The chemistry of this site pulls two ways. The target offers a mostly helical surface where aromatic rings and small residues lie close together, while acidic and basic side chains stand nearby. A binder needs enough greasy surface to cover the rings, enough restraint not to crowd the small residues, and charges of the right sign for the rest. The target is ribosome-binding factor A from Candidatus Berkelbacteria, possibly just one domain of it; in bacteria this protein helps the small ribosomal subunit mature. The binder is a nanobody, a single antibody domain that makes contact mainly through three loops, CDR1, CDR2 and CDR3. Everything here, complexes and rankings alike, came from computation, and no binding was measured.

Target sequence: MSHRQEKLSALFKKEISILIQETIPEEMGIVTLTELELTANIKEAKVYISLLDKSKEKEALKILNANSKGFQYFLGRKFRMKFTPKLIFLIDHGLDNIEKIDKILRKVSKK

Starting nanobody: EVQLVESGGGVVQPGGSLRLSCVASRIDFRYNNFAWYRQTPGNQRDWLATISPGGDTFYADSVKGRFTVSRDNAKNTVYLQMNSLRPEDTALYYCRDLLEGYWGQGTLVTVSS

Computed backbone of the complex, before any changes:
């Protein structure tokens, strides 16, 4: 990844985190942007999210992906970009695996 | 800057219907995401419905099946059709631009029994 892509990734993480907070209803609980992955051609950005309430994952993804064209338009205007990456929201299953392993370790270590 | 103007509020009896309108200006309406909220005194604004640029809709459980959000891109207008109204639907109703976070000034709906 180029130095320029790393700077862009950081800017996008900040702004997309705000857009998630503004778009996701409070009743879905806490939604966290965990990772942003730009493709090499900077035409797509994969936005990984994690939800505290796992039962809301599908609905949160549907809301965010349905609004992704608006987010792309907003980012392009804010950063005055000639080409703005398409946003694709995905669930970050890595946190689920860490929590699962931590629970197992807690059970084994208890007495 | 974005300007949102809600209208269509009023007084109705329980079981009645109202259609709220939100006219947006100074915005590229076709790319924008809109939501409806309501607020009762002493409480935070409650989310009701969201409509995406492509017309996909999402609803809070409390209004699902009774309320319908829609949009008319030619008129730069978002609608909230409210059916089977109840006294607890009495509130100040707001539309919101989700991209820049602007709020309208609200339209009052009173459902009196």
């Amino acid at each position: 990844m180029s130095h320029r892509q790393e700077k862009l990734s950081a800017l996008f993480k900040k702004e997309i985190s705000i857009l998630i907070q503004e778009t996701i209803p409070e009743e879905m609980g806490i939604v966290t942007l965990t990772e942003l992955e730009l493709t090499a051609n900077i035409k797509e950005a994969k936005v990984y999210i994690s939800l505290l309430d796992k039962s809301k994952e599908k609905e949160a993804l549907k809301i965010l992906n349905a609004n992704s064209k608006g987010f792309q338009y907003f980012l392009g205007r804010k950063f005055r970009m000639k080409f703005t990456p398409k946003l694709i929201f995905l669930i970050d299953h890595g946190l689920d695996n860490i929590e699962k392993i931590d629970k197992i370790l807690r059970k084994v270590s208890k007495k | 800057e974005v300007q949102l103007v809600e209208s269509g509020g009023g007084v109705v009896q329980p079981g009645g219907s109202l259609r709220l309108s939100c006219v947006a200006s100074r915005i590229d309406f076709r790319y924008n995401n809109f939501a409806w909220y309501r607020q009762t005194p002493g409480n935070q604004r409650d989310w009701l419905a969201t409509i995406s640029p492509g017309g996909d809709t999402f609803y809070a459980d409390s209004v699902k099946g009774r309320f319908t959000v829609s949009r008319d891109n030619a008129k730069n207008t978002v609608y909230l059709q409210m059916n089977s109204l109840r006294p607890e639907d009495t509130a100040l109703y707001y539309c919101r631009d989700l991209l820049e976070g602007y709020w309208g000034q609200g339209t009052l709906v009173t459902v009196s029994s």

Residues were counted straight along each chain, not by an antibody numbering scheme. In the starting model, the binder's CDR3 did the greasy work: its Leu99 lay against the target's Gly70, Phe71 and Phe74. Beside it, the binder's Arg96 paired with the target's Glu22, and its Glu100 with the target's Arg77. From CDR1, binder residues Asp28 and Tyr31 met target Tyr73, while Asn33 hydrogen-bonded to target Asn67. From CDR2, Ser52, Asp56 and Phe58 gathered around target Ala66, and framework Trp47 covered target Pro25 and Glu27. This was the first template, the design that each edit had to beat.

The first round changed the binder's CDR3, leucine 99 to tyrosine. It ranked far worse, and the template stayed. Leu99 had been resting on target Gly70, Phe71 and Phe74; with Tyr99 the model gave no placement that could be trusted. Tyrosine is larger than leucine and carries a polar hydroxyl, so one or both may have suited this greasy patch poorly.

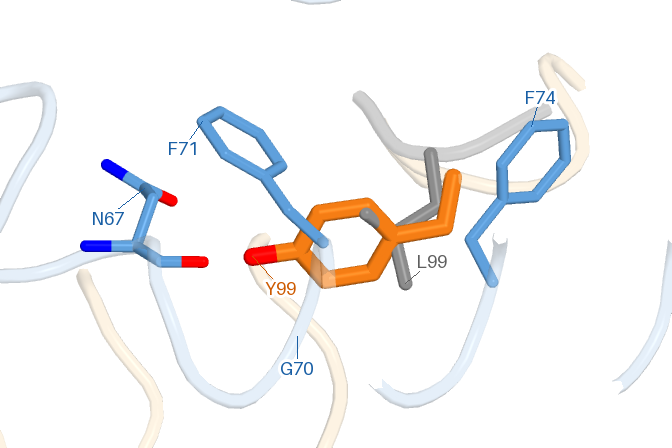
Leucine 99 to tyrosine in the binder, old side chain gray and new one orange, with target Asn67, Gly70, Phe71 and Phe74 in blue. Here and below, any dashes link polar atoms that lie close in one sampled model; the text goes by what most predictions agree on, which may be fewer bonds.

Next came an edit in CDR2, proline 53 to tryptophan. The change was predicted to impair binding severely, so it was dropped. Pro53 had only grazed target Ala66, Asn67 and Gly70, and Trp53 had no reliable pose at all. The likeliest reason is size: a large double ring had to fit where a small side chain had made only light contact.

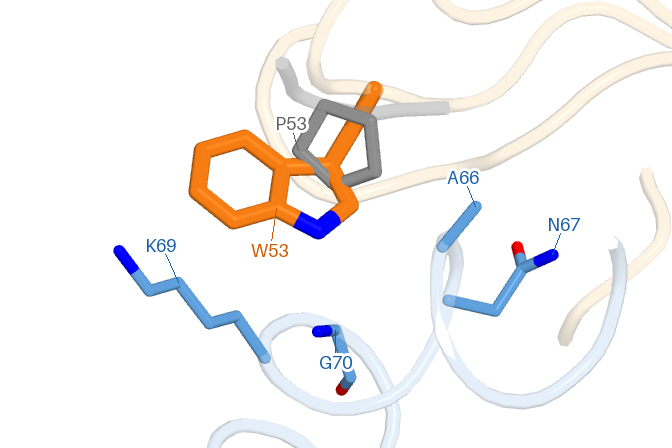
Proline 53 to tryptophan in the binder, with target Ala66, Asn67, Lys69 and Gly70.

The third round turned to CDR1, asparagine 33 to tyrosine. In silico it underperformed the template by a wide margin and was set aside. Asn33 had both touched target Asn67 and hydrogen-bonded to it. The model could not place Tyr33 with confidence, so the fate of those contacts is unclear, though the much greater bulk of tyrosine may have been the trouble.

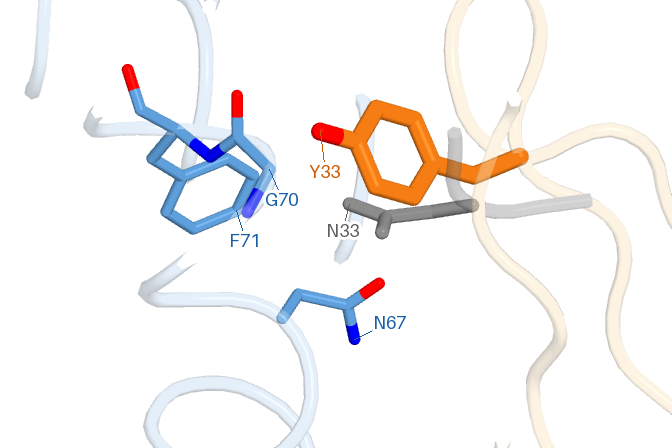
Asparagine 33 to tyrosine in the binder, with target Asn67, Gly70 and Phe71.

A gentler edit followed in the same loop, aspartate 28 to glutamate. Even so, it ranked far worse, and the template held. Asp28 had packed against target Tyr73, whereas Glu28 was left without a dependable pose. The charge was unchanged and the side chain only one carbon longer, so the extra length is the natural suspect, but the contacts don't settle it.

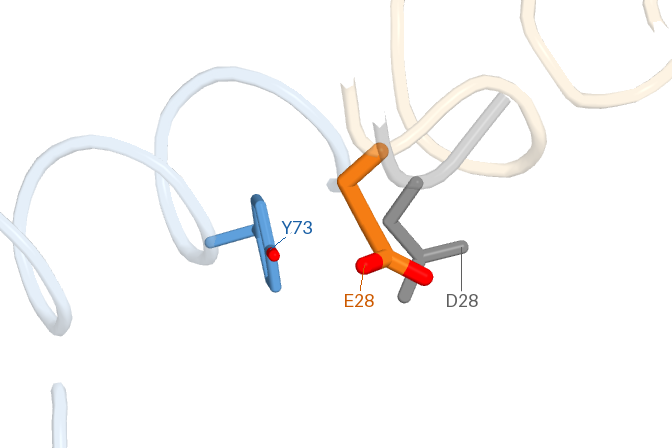
Aspartate 28 to glutamate in the binder, the variant laid onto the earlier design's pose, with target Tyr73.

Round five was in CDR2, serine 52 to alanine. This one was predicted to improve binding, and it became the template. Ser52 had rested on target Ala66; Ala52 kept that contact and also reached target Asn67. Removing a hydroxyl from a spot facing a methyl group probably spared the binder the cost of burying a polar group.

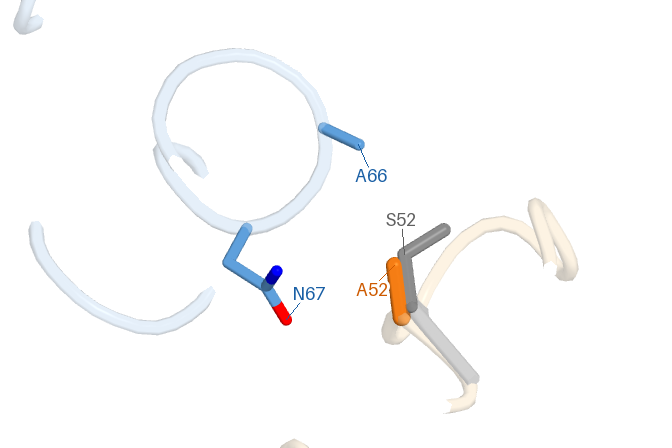
Serine 52 to alanine in the binder, with target Ala66 and Asn67.

With Ala52 in place, the sixth round returned to CDR1, asparagine 32 to tyrosine. The new design outperformed the template in silico and replaced it. Asn32 had made no steady contact with the target, while Tyr32 packed against target Tyr73, a plausible gain of one aromatic ring against another. Nearby, the binder's Tyr31 picked up target Lys69 and its Pro53 picked up target Asn67, while Asp28 lost its firm contact with Tyr73.

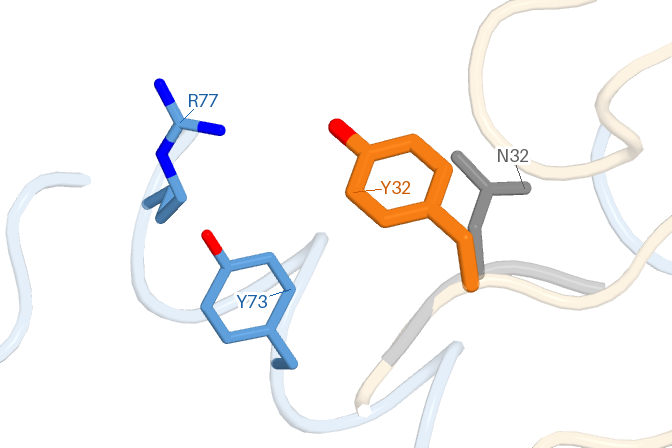
Asparagine 32 to tyrosine in the binder, with target Tyr73 and Arg77.

The template now carried Ala52 and Tyr32. Round seven went back to the first of these, alanine 52 to methionine. Predicted binding suffered badly, and the edit was not kept. Ala52 had sat on target Ala66; Met52 leaned on target Ile63 instead. Around it the binder's Asn33 lost its packing on target Asn67, Trp47 its hold on Pro25, and Asp56 its contact with Ala66, while Phe58 gained Pro25. The longer side chain seems to have disturbed its neighbors more than its added grease could repay.

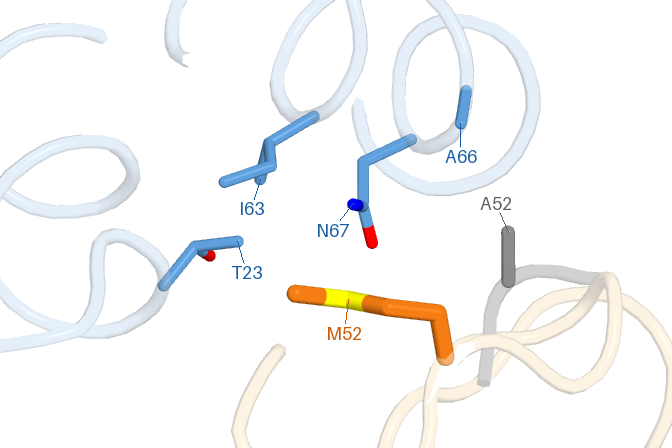
Alanine 52 to methionine in the binder, with target Thr23, Ile63, Ala66 and Asn67.

The eighth round tried proline 53 to valine. It ranked about level with the template, which therefore stayed. Pro53 had packed on target Asn67, and Val53 only brushed Gly70. Meanwhile the binder's Asn33 side chain hydrogen-bonded to the backbone of target Asn67, Ala52 gained contact with that same residue, and Tyr31 let go of Lys69. These gains and losses may simply have offset one another.

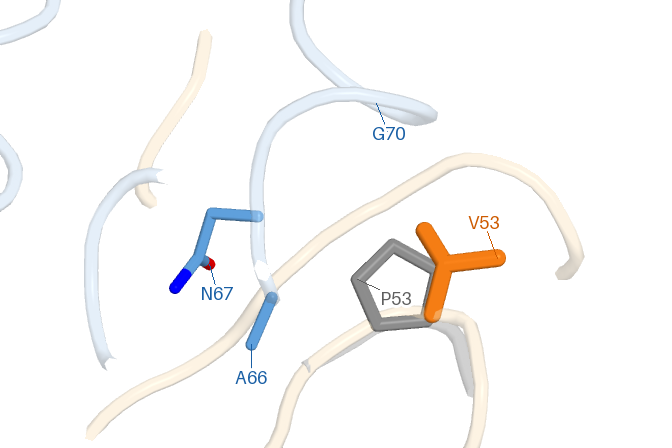
Proline 53 to valine in the binder, with target Ala66, Asn67 and Gly70.

Then position 33 came up again, this time as asparagine 33 to proline. Here the prediction favored the edit, and the design with Pro33 became the template. Asn33 had packed on target Asn67 and hydrogen-bonded to it; Pro33 kept the packing and gave up the hydrogen bond. The binder's Tyr31 also lost target Lys69. Nothing in the contacts accounts for the improvement, but proline is a stiff residue, and a more rigid loop might have helped.

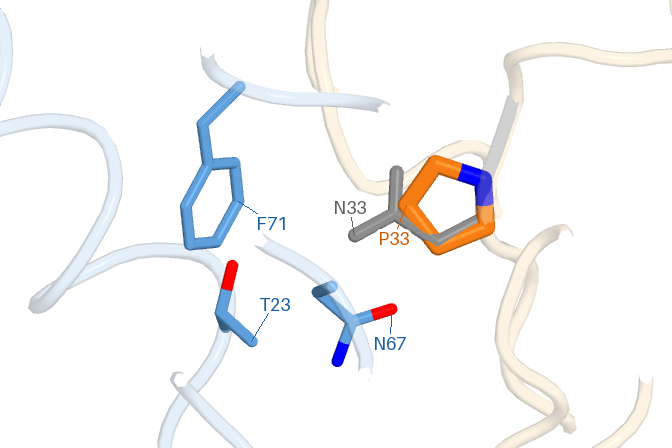
Asparagine 33 to proline in the binder, with target Thr23, Asn67 and Phe71.

On this template, with Ala52, Tyr32 and Pro33 together, round ten took aspartate 28 to asparagine. It ranked worse, and the edit was discarded. Both side chains did no more than graze target Tyr73, so the contacts offer no explanation. What did change was the charge, since asparagine is nearly the same size but neutral, and the negative charge may therefore have been of some use.

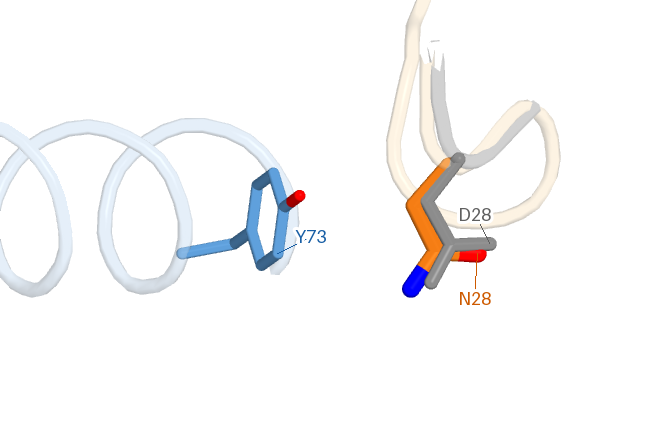
Aspartate 28 to asparagine in the binder, with target Tyr73.

The eleventh round removed a single hydroxyl, tyrosine 31 to phenylalanine. In silico the two designs were practically tied, and the template was retained. Tyr31 and Phe31 both packed against target Tyr73. The simplest reading is that the ring does the work here and the hydroxyl adds little.

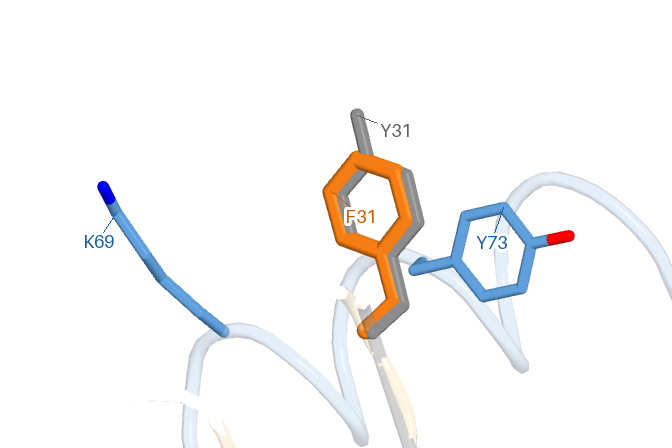
Tyrosine 31 to phenylalanine in the binder, with target Lys69 and Tyr73.

The same position was then stripped of its ring, tyrosine 31 to leucine. This edit was predicted to impair binding heavily, and it went no further. Leu31 still packed against target Tyr73, just as Tyr31 had, so a list of contacts alone would have missed the difference. Leucine is greasy but not aromatic, which suggests that a flat ring is what target Tyr73 favors.

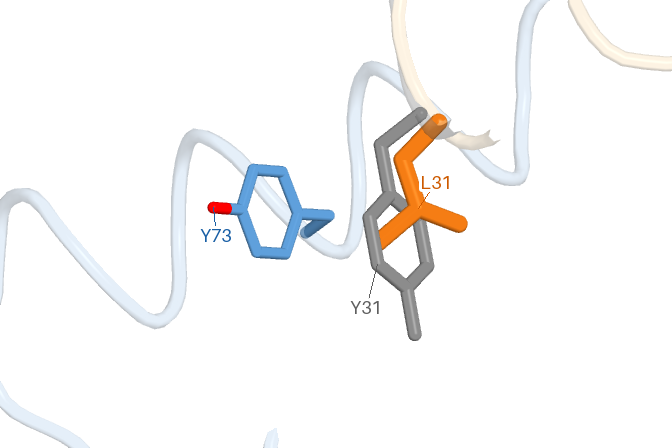
Tyrosine 31 to leucine in the binder, with target Tyr73.

Round thirteen moved to CDR3, leucine 99 to glutamine. Despite some new hydrogen bonds, it trailed the template by a wide margin and was rejected. Leu99 had covered target Gly70, Phe71 and Phe74. Gln99 kept Gly70 and Phe74, lost Phe71, and hydrogen-bonded through its side chain to the backbone of Gly70; the binder's Arg96 side chain likewise reached the backbone of Glu22. A polar amide set against aromatic rings probably cost more than those bonds returned.

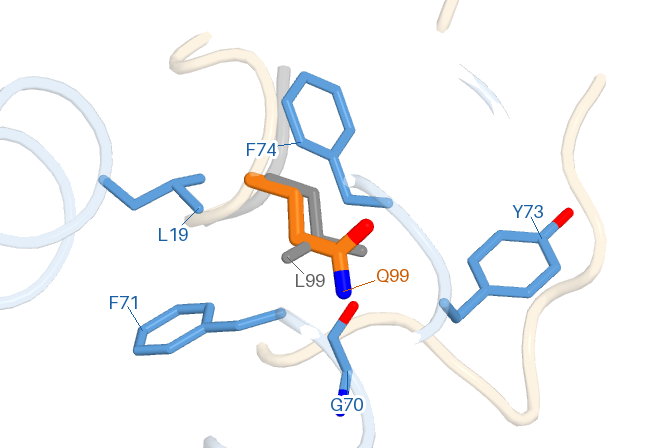
Leucine 99 to glutamine in the binder, with target Leu19, Gly70, Phe71, Tyr73 and Phe74.

In CDR1 once more, the next edit was tyrosine 31 to glycine. It ranked far worse, leaving the template as it was. Tyr31 had packed on target Tyr73; Gly31, with no side chain to offer, merely skimmed Gly70, and the binder's Pro53 lost its contact with target Asn67. The missing ring is the likely cause.

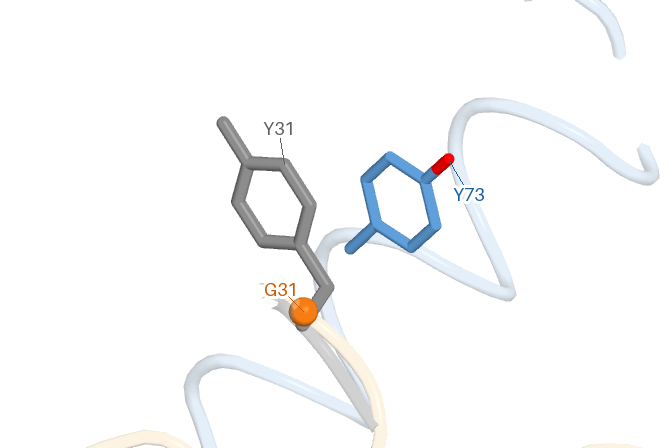
Tyrosine 31 to glycine in the binder, with target Tyr73.

Round fifteen tested alanine 52 to leucine. Binding was again predicted to be much impaired, so Ala52 remained. It had been packing on target Ala66, and the model found no credible pose for Leu52. As with methionine, the side chain was probably too large for this position.

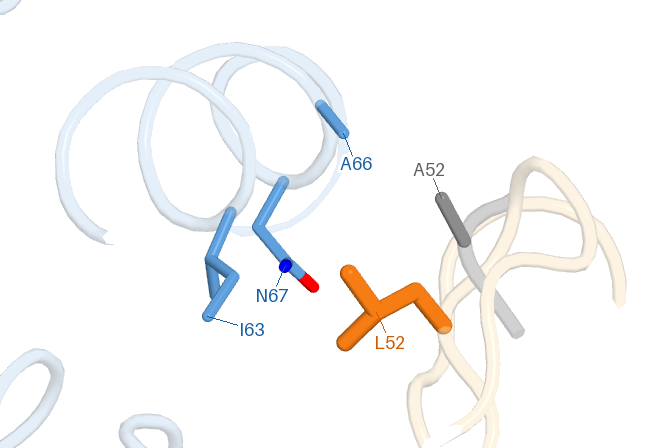
Alanine 52 to leucine in the binder, with target Ile63, Ala66 and Asn67.

Round sixteen was leucine 99 to proline. By the computed ranking it fell far below the template and was not adopted. Where Leu99 had touched target Gly70, Phe71 and Phe74, Pro99 held on to Phe74 alone. Proline is greasy too, but it is more compact and rigid, and it apparently could not cover the same patch.

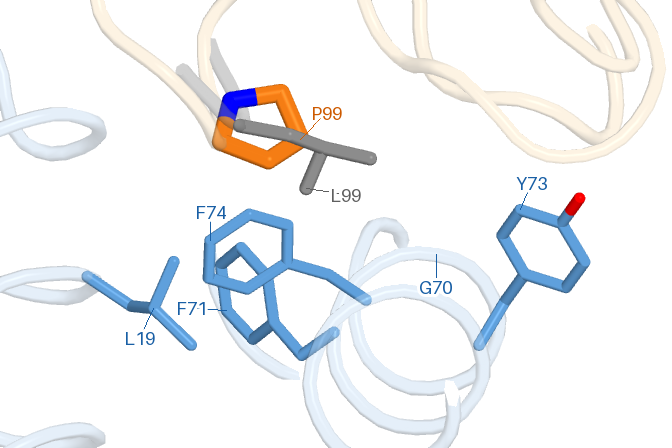
Leucine 99 to proline in the binder, with target Leu19, Gly70, Phe71, Tyr73 and Phe74.

That was the last round, and the best design overall was the template from round nine, with serine 52 to alanine, asparagine 32 to tyrosine and asparagine 33 to proline. It ranked far better than the starting nanobody, and its modelled interface was a confident one.

Best design: EVQLVESGGGVVQPGGSLRLSCVASRIDFRYYPFAWYRQTPGNQRDWLATIAPGGDTFYADSVKGRFTVSRDNAKNTVYLQMNSLRPEDTALYYCRDLLEGYWGQGTLVTVSS

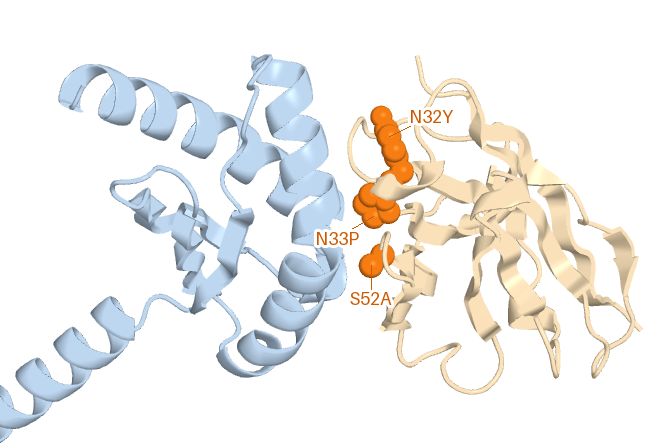
The whole complex, target pale blue and binder pale orange, with the side chains at positions 32, 33 and 52 that differ from the start shown as orange spheres.

So what does this target want from a binder? The predictions favor leucine at position 99, lying over target Gly70, Phe71 and Phe74; tyrosine, glutamine and proline all ranked far worse there. Against target Tyr73 they favor aromatic rings. At position 31 tyrosine and phenylalanine did equally well, while leucine and glycine failed badly, and at 32 tyrosine beat asparagine, the only alternative tried.

Next to target Ala66 and Asn67, keep things small. Alanine suited position 52 better than serine, and methionine and leucine were far worse. At 33, proline beat asparagine; tyrosine did badly, though it was tried only before the other improvements were in place. At 53, proline and valine were interchangeable, but tryptophan, tested on the starting design, was not tolerated.

Keep aspartate at 28, since a longer acid and a neutral look-alike both ranked lower, for reasons the contacts leave open. Arg96 facing target Glu22, and Trp47, Asp56, Phe58 and Glu100 around the rim, also belong to the modelled interface, but none of them was varied, so their importance is only expected. Above all, avoid bulk beside Ala66, polar groups over the phenylalanines, and the loss of the ring at 31.